Editing a nanobody against a DNA alkylation repair protein

The target is a DNA alkylation repair protein from Burkholderiaceae, possibly just one domain of it.

Target sequence: MNTWKDFVGDLMKIESLRLARDEAVENWGADIPTTLLFGRLGKSVAERFDEYSPEDRAYIFDTIERGMRSKSVDLKTFVATGLLESLYTQARGDDAFLTRMEVHLGSVSRAHLRDWGMWHQS

Starting nanobody, numbered sequentially along the chain: EVQLVESGGGLVQPGRSLTLSCAASGSIFNVLFMGWYRQAPGKQRELVAAIYAGSLIYADSVKGRFTISRDNAKNSIYLQMNSLRPEDTALYYCARVEMYNGWKDYWGQGTQVTVSS

Co-folded model of the target and the binder:
């Protein structure tokens, strides 16, 4: 997985994420900034977290972690600043949900959100 | 709850300039995205220029002719449009995205720019 297009393609195997991508493009155009698209995917993951099957949830979070471990600086940045930060923003203020969501994060994803959350919590 | 109000549109001749303004009813500090989209009749909405994650972005069709800027004290962004062409004719929308209290999108009502002889 080396490009943001490959990463998004992997996530489109999940119907709710495919619908979120289609809505984002309809509202913001085909030239939607990549971080905004990733933010909308992160929002959808948060909103539908409890609706996913265990298999789909594992697939989604494994895909996110593979993006965070990419050698592509651009892809890693889009996953971190768009998808993960959007996901966390939806979860904060609900400690029970945040705890459930954090169990599924891989180590690189969790480290990023810990550092980012400390910087923005005040 | 945030309102965006565009102004500055009008009818101008090719080669002339216009400045569009967008005033927000609240602070524009810390927003993820604030910028300009345009839509011509029968066409898809397209990005023109934005302040995005602290950087400026422009559509290729407007680079070198359009400049986006902001004034945090007035909670406003501006689009300076130079060397206007008939293909710049569109309804221009101000748009804003913020993430800190959930993902929220805001759109203005639009201001018409018409470039014609």
């Amino acid at each position: 997985m080396n490009t943001w297009k490959d990463f998004v393609g992997d996530l489109m195997k999940i119907e709710s994420l495919r619908l979120a991508r289609d809505e984002a493009v309809e509202n913001w155009g085909a030239d939607i900034p990549t971080t905004l698209l990733f933010g909308r995917l992160g929002k959808s993951v948060a909103e539908r977290f409890d609706e996913y099957s265990p298999e789909d949830r594992a697939y989604i979070f494994d895909t996110i972690e593979r993006g965070m471990r990419s050698k592509s600086v651009d892809l890693k940045t889009f996953v971190a600043t768009g998808l993960l930060e959007s996901l966390y923003t939806q979860a904060r203020g609900d400690d029970a949900f945040l705890t459930r969501m954090e169990v599924h994060l891989g180590s690189v994803s969790r480290a990023h959100l810990r550092d980012w959350g400390m910087w923005h919590q005040s | 709850e945030v309102q965006l109000v565009e102004s500055g549109g009008g009818l101008v001749q090719p080669g002339r300039s216009l400045t569009l303004s967008c005033a927000a009813s609240g602070s524009i500090f810390n927003v993820l995205f604030m910028g300009w989209y345009r839509q011509a009749p029968g066409k898809q909405r397209e990005l023109v220029a934005a302040i995005y994650a602290g950087s400026l972005i422009y559509a290729d069709s407007v680079k070198g002719r359009f400049t986006i800027s902001r004034d945090n004290a007035k909670n406003s962004i501006y689009l300076q449009m130079n060397s206007l062409r008939p293909e710049d004719t569109a309804l221009y929308y101000c748009a804003r995205v913020e993430m800190y209290n959930g993902w929220k999108d805001y759109w203005g009502q639009g201001t018409q720019v018409t470039v014609s002889s």

Every structure and binding effect here is a computer prediction, not a measurement.

Trial 1. Q: Does the nanobody gain or lose affinity with Tyr100Gly? A: It is predicted to lose affinity. Tyr100, in the binder's CDR3 loop, hydrogen-bonds through its backbone to target Arg92. Glycine could make that bond too, yet the variant has no reliable modelled position on the target. Losing the ring or loosening the loop may be responsible. The starting design remains the baseline.

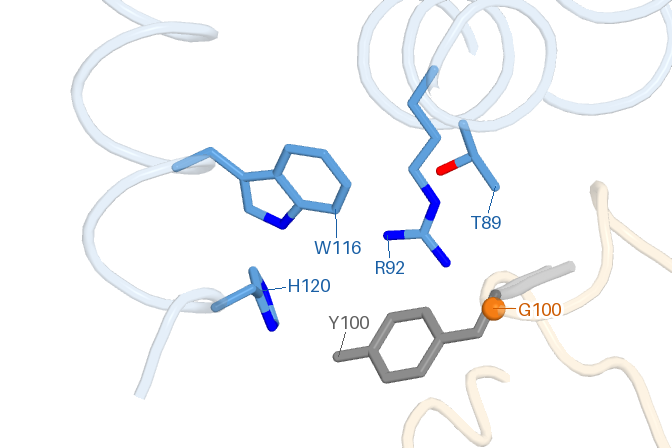
Tyr100Gly, with the old side chain gray, the new residue orange, and target Thr89, Arg92, Trp116 and His120 blue. Here and below, any dashes link polar atoms that lie close in one sampled model; the description keeps to bonds found in a majority of the models.

Trial 2. Q: Is binding preserved with Phe33Leu/Tyr100Asn? A: Yes, predicted binding is essentially preserved. In CDR1, Phe33 rests against target Trp28, Pro33 and Leu36, while leucine keeps only the proline contact. Asn100 loses the bond to target Arg92, but the binder's backbone gains hydrogen bonds to target Gln90 and Arg40, which may offset the losses. Neither edit is kept.

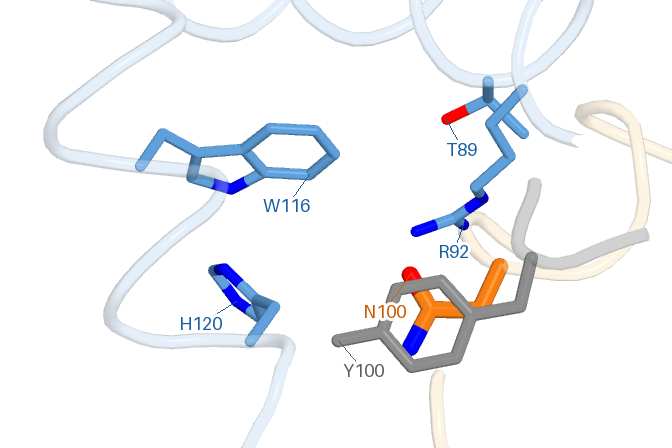
Tyr100Asn beside target Thr89, Arg92, Trp116 and His120.

Trial 3. Q: What's the verdict on Met99Tyr? A: Unfavourable, with weaker predicted binding. Met99 in CDR3 only grazes target Glu85 and Thr89, so its contacts hardly explain the loss. A rigid ring may fit poorly where a flexible chain sat, but the variant's placement is too uncertain to tell.

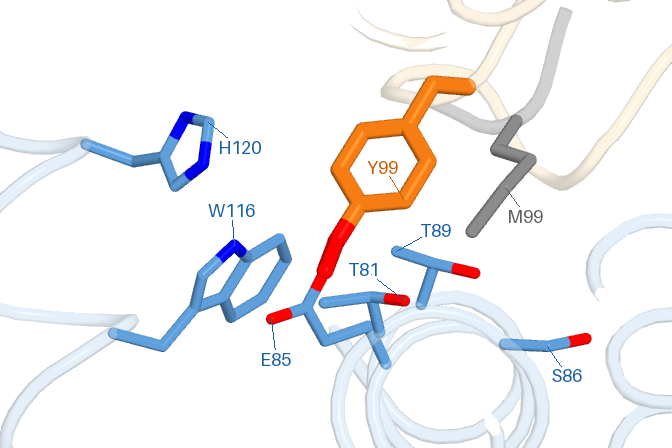
Met99Tyr among target residues including Thr81, Glu85 and Thr89.

Trial 4. Q: Does Met99Leu/Asp105Tyr raise or lower affinity? A: It lowers predicted affinity sharply, leaving no dependable bound arrangement. Asp105 in CDR3 lies against target Trp28 and forms a salt bridge with target Arg40. Tyrosine removes the charge and adds bulk, a plausible cause, although Met99Leu may contribute.

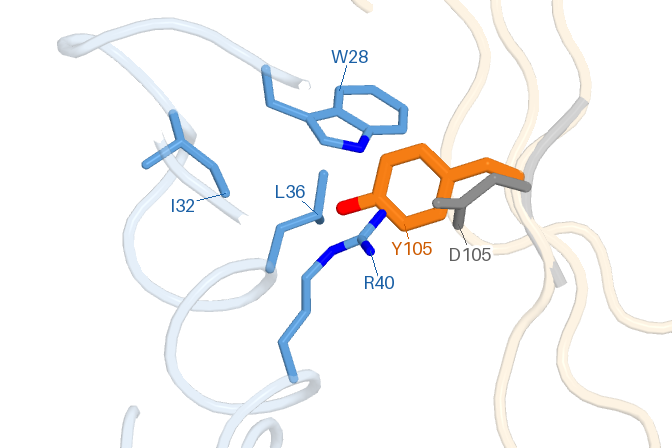
Asp105Tyr, laid onto the earlier design's pose, with target Trp28, Ile32, Leu36 and Arg40.

Trial 5. Q: Does binding hold up with Ala95Phe? A: No, computed binding is reduced. Ala95, at the base of CDR3, meets target Trp28, which is also surrounded by binder Phe33, Tyr37, Val97, Asp105 and Trp107. No convincing complex emerges, perhaps because this cluster has room for a methyl group but not another ring.

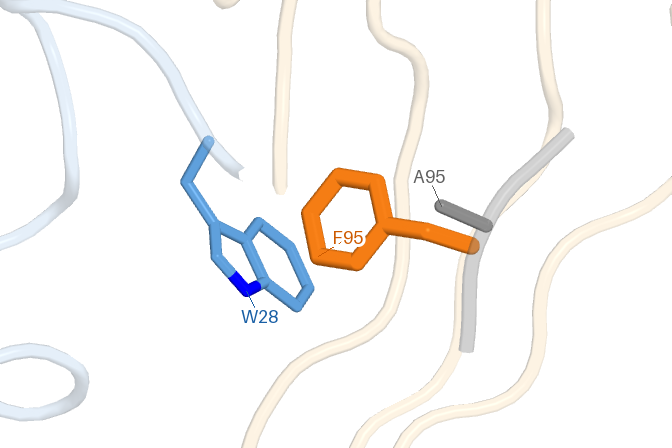
Ala95Phe next to target Trp28.

Trial 6. Q: How does Phe33Ile fare? A: Unfavourably, with weaker binding expected. The edit removes the ring touching target Trp28, Pro33 and Leu36, and the new contacts are uncertain. Leucine is tolerated here alongside Tyr100Asn, so the trouble may be isoleucine's branching close to the backbone more than the missing ring.

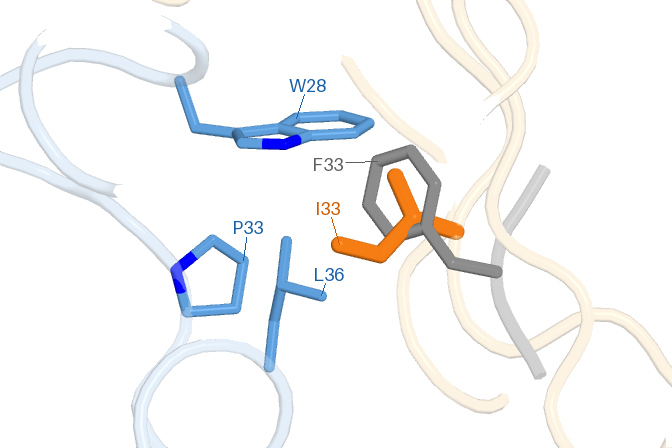
Phe33Ile with target Trp28, Pro33 and Leu36.

Trial 7. Q: Is affinity gained or lost with Val97Tyr/Tyr100Gln? A: A great deal of predicted affinity is lost, and the binder cannot be placed reliably. Val97 in CDR3 nestles against target Trp28 and Leu36, where tyrosine may be too large. Glutamine also removes the ring at binder position 100, so neither edit can be blamed alone.

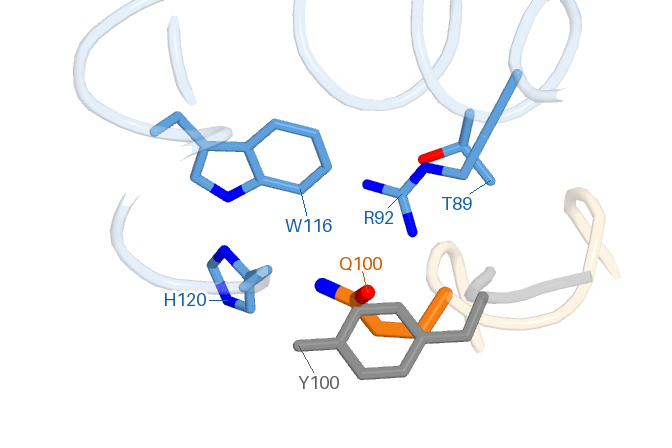
Tyr100Gln near target Thr89, Arg92, Trp116 and His120.

Trial 8. Q: Is binding preserved with Ile57Val/Val97Ile? A: No, it is predicted to weaken. Ile57 in CDR2 only brushes target Pro33, whereas binder Val97 sits against target Trp28 and Leu36. Even one extra carbon might crowd that spot, but with paired edits and no trustworthy structure, this is only an inference.

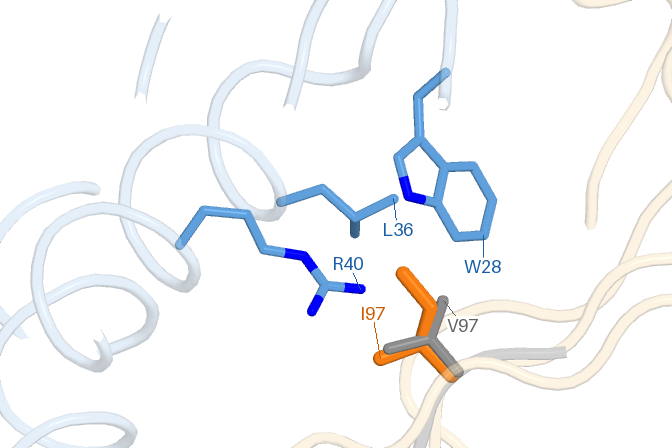
Val97Ile with target Trp28, Leu36 and Arg40.

Trial 9. Q: What's the verdict on Phe33Met/Trp103Met? A: Unfavourable: modelled binding weakens. Trp103 in CDR3 spreads across the target's helices at Leu36, Gly39, Arg40, Lys43 and Ser86, while binder Phe33 covers the patch around target Trp28. Methionines stay hydrophobic but may replace flat rings poorly. Their contacts are unresolved, and their effects cannot be separated.

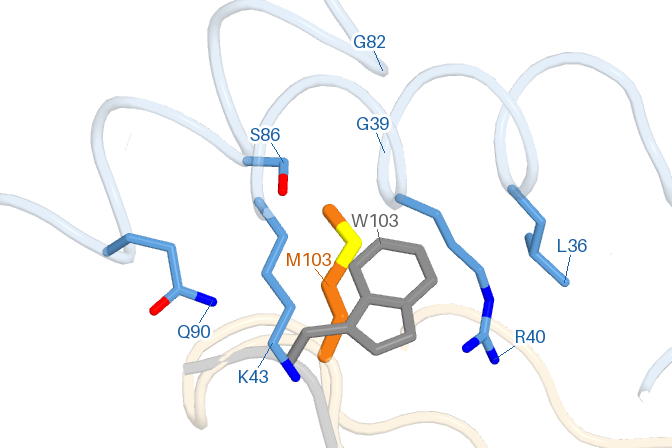
Trp103Met, laid onto the earlier design's pose, with target residues including Leu36, Gly39, Arg40 and Ser86.

Trial 10. Q: Does the Trp103Ser variant gain or lose affinity? A: It loses heavily in the prediction, with no credible bound position. Small, polar serine cannot span the surface from target Leu36 to Ser86 as tryptophan does, suggesting that this packing anchors the loop. The baseline is still the starting design.

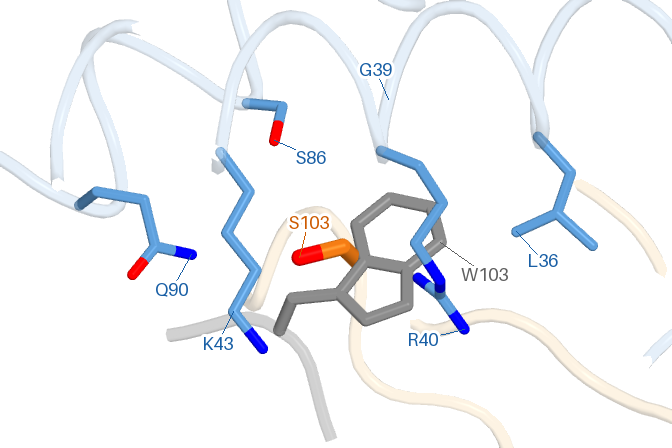
Trp103Ser with target Leu36, Gly39, Arg40, Lys43, Ser86 and Gln90.

Trial 11. Q: Is binding preserved with Met99Arg? A: Preserved and improved, as computed. Methionine skims target Glu85 and Thr89; arginine skims Thr81 and Glu85. Its positive charge may suit the glutamate, though no salt bridge appears. Binder Gly102 and Trp103 gain backbone hydrogen bonds to target Gln90 and Arg40, respectively, and the tryptophan reaches target Gly82, while CDR1 and CDR2 lose packing against target Leu36. The benefit may therefore come from CDR3 resettling. This becomes the baseline.

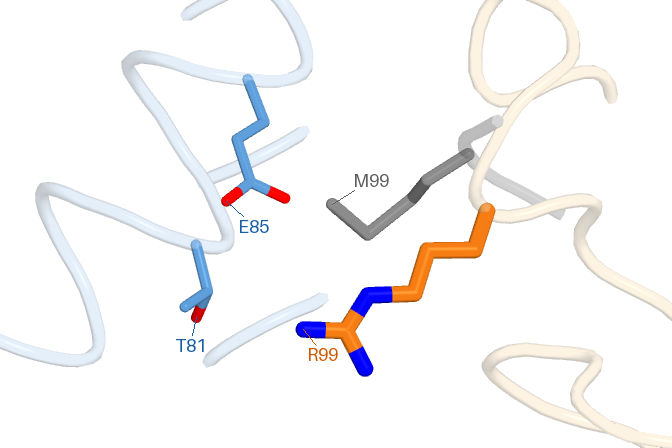
Met99Arg, with the old binder laid onto the new pose, beside target Thr81 and Glu85.

Trial 12. Q: How does Tyr52Ile/Trp103Phe fare? A: Favourably: predicted binding improves. In CDR2, isoleucine gives up tyrosine's hydrogen bonds to target Thr35 and lies against nonpolar Pro33 and Leu36. Binder Phe103 lets go of target Thr35 and Leu36 but still covers Gly39, Gly82 and Ser86 and keeps the backbone bond to Arg40. Glycines leave a helix surface open, which may suit a flat ring. Binder Gly102 switches its bond from target Gln90 to Thr89. Credit cannot be divided, and both edits enter the baseline.

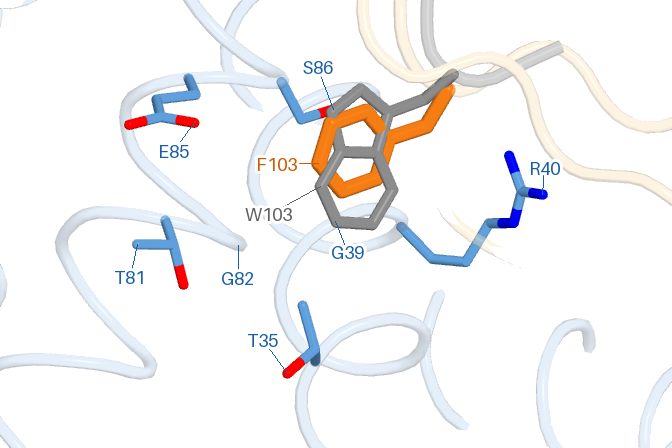
Trp103Phe among target residues including Gly39, Arg40, Gly82 and Ser86.

Trial 13. Q: Does Asn101Gln/Phe103Tyr raise or lower affinity? A: It lowers expected affinity. Asn101 in CDR3 lightly touches target Thr89, while glutamine finds no lasting partner. Tyr103 adds a hydrogen bond to the backbone of target Thr81 but loses contact with Gly82. Binder Arg99 gains a salt bridge to target Glu85, while binder Gly102 loses its bond to target Thr89. The contacts do not clearly explain the decline, and the baseline stands.

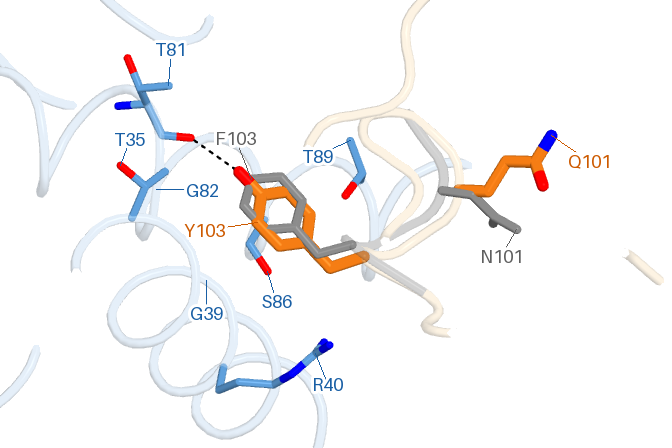
Asn101Gln/Phe103Tyr with target residues including Gly39, Thr81, Gly82 and Thr89.

Trial 14. Q: Does binding hold up with Phe103Asn? A: No, predicted binding falls steeply, and the complex becomes uncertain. A short polar amide replaces the ring lying over target Gly39, Gly82 and Ser86. Like serine earlier, it suggests that this surface needs a broad, nonpolar side chain.

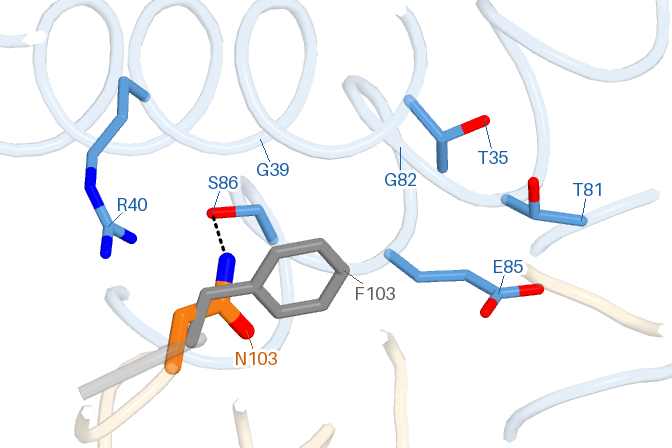
Phe103Asn among target residues including Gly39, Arg40, Gly82 and Ser86.

Trial 15. Q: What's the verdict on Ile52Leu? A: Favourable, with stronger modelled binding. Isoleucine contacts target Pro33 and Leu36, while leucine keeps only the proline, and binder Asp105 gains a hydrogen bond to target Trp28. The side chains are the same size, so moving the branch may let the binder seat better. Leu52 joins the baseline.

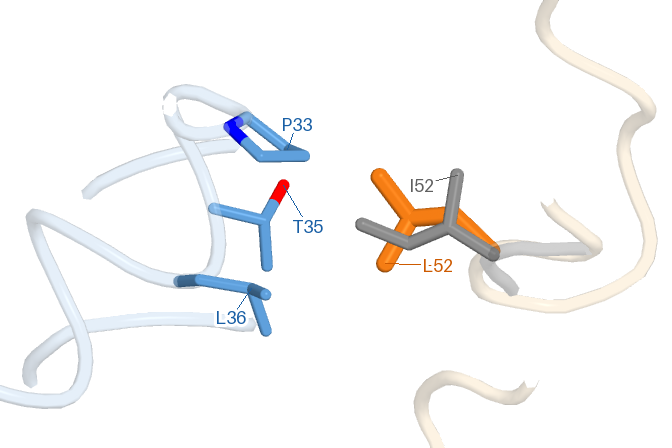
Ile52Leu beside target Pro33, Thr35 and Leu36.

Trial 16. Q: Is affinity gained or lost with Tyr100Asn/Gly102Ser? A: Predicted affinity drops by a large margin. Asn100 keeps the backbone bond to target Arg92 but loses tyrosine's packing against target Trp116 and His120. Ser102 keeps the bond to target Thr89 and adds others to Gln90 and the Ser86 backbone. Lost ring packing or strain from replacing glycine may outweigh those gains. Tyr100Asn is tolerated in trial 2, but in a different setting, so the cause stays open. Neither edit is kept.

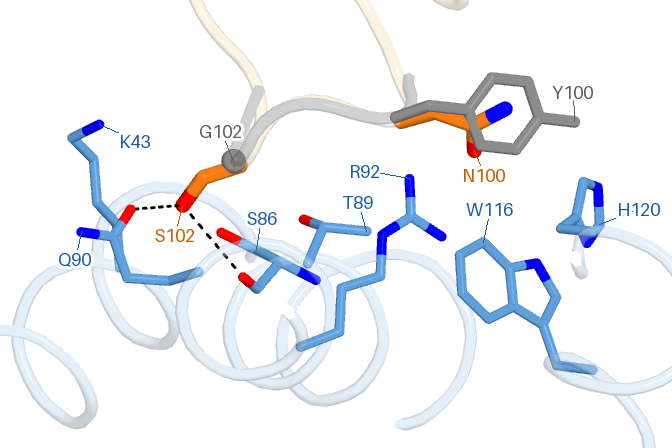
Tyr100Asn/Gly102Ser with target residues including Ser86, Gln90, Arg92, Trp116 and His120.

The best design overall comes from trial 15 and carries Tyr52Leu/Met99Arg/Trp103Phe. It is predicted to bind far better than the start, with moderate confidence in the modelled interface.

Final sequence: EVQLVESGGGLVQPGRSLTLSCAASGSIFNVLFMGWYRQAPGKQRELVAAILAGSLIYADSVKGRFTISRDNAKNSIYLQMNSLRPEDTALYYCARVERYNGFKDYWGQGTQVTVSS

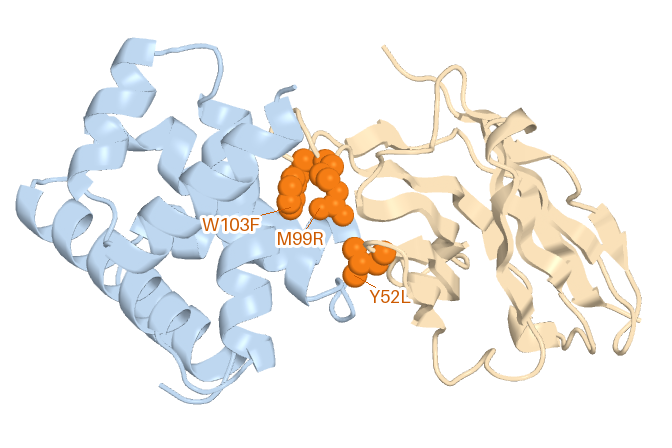
The final complex, with the target pale blue, the binder pale orange and side chains that differ from the start as orange spheres.

So what does this target want? The predictions favour a close-fitting cradle for target Trp28, built from binder Phe33, Tyr37, Ala95, Val97, Asp105 and Trp107. Positions 95 and 97 appear best kept small, and 105 acidic to pair with target Arg40. The binder's framework also contributes hydrogen bonds, from Tyr37, Arg45 and Leu47 to target Trp28, Asn27 and Asp31, respectively.

They also favour a nonpolar aromatic ring at binder position 103, lying over target Gly39, Gly82 and Ser86, leucine at 52 against target Pro33, and arginine at 99 near target Glu85. Binder Tyr100, against target Trp116 and His120, and the nearby binder Gly102 look worth retaining.

The predictions argue against small polar residues at binder position 103, extra bulk around target Trp28, isoleucine at binder position 33 and tyrosine at 99. They also caution against choosing edits for added hydrogen bonds alone: variants can gain them and still be predicted to bind more weakly.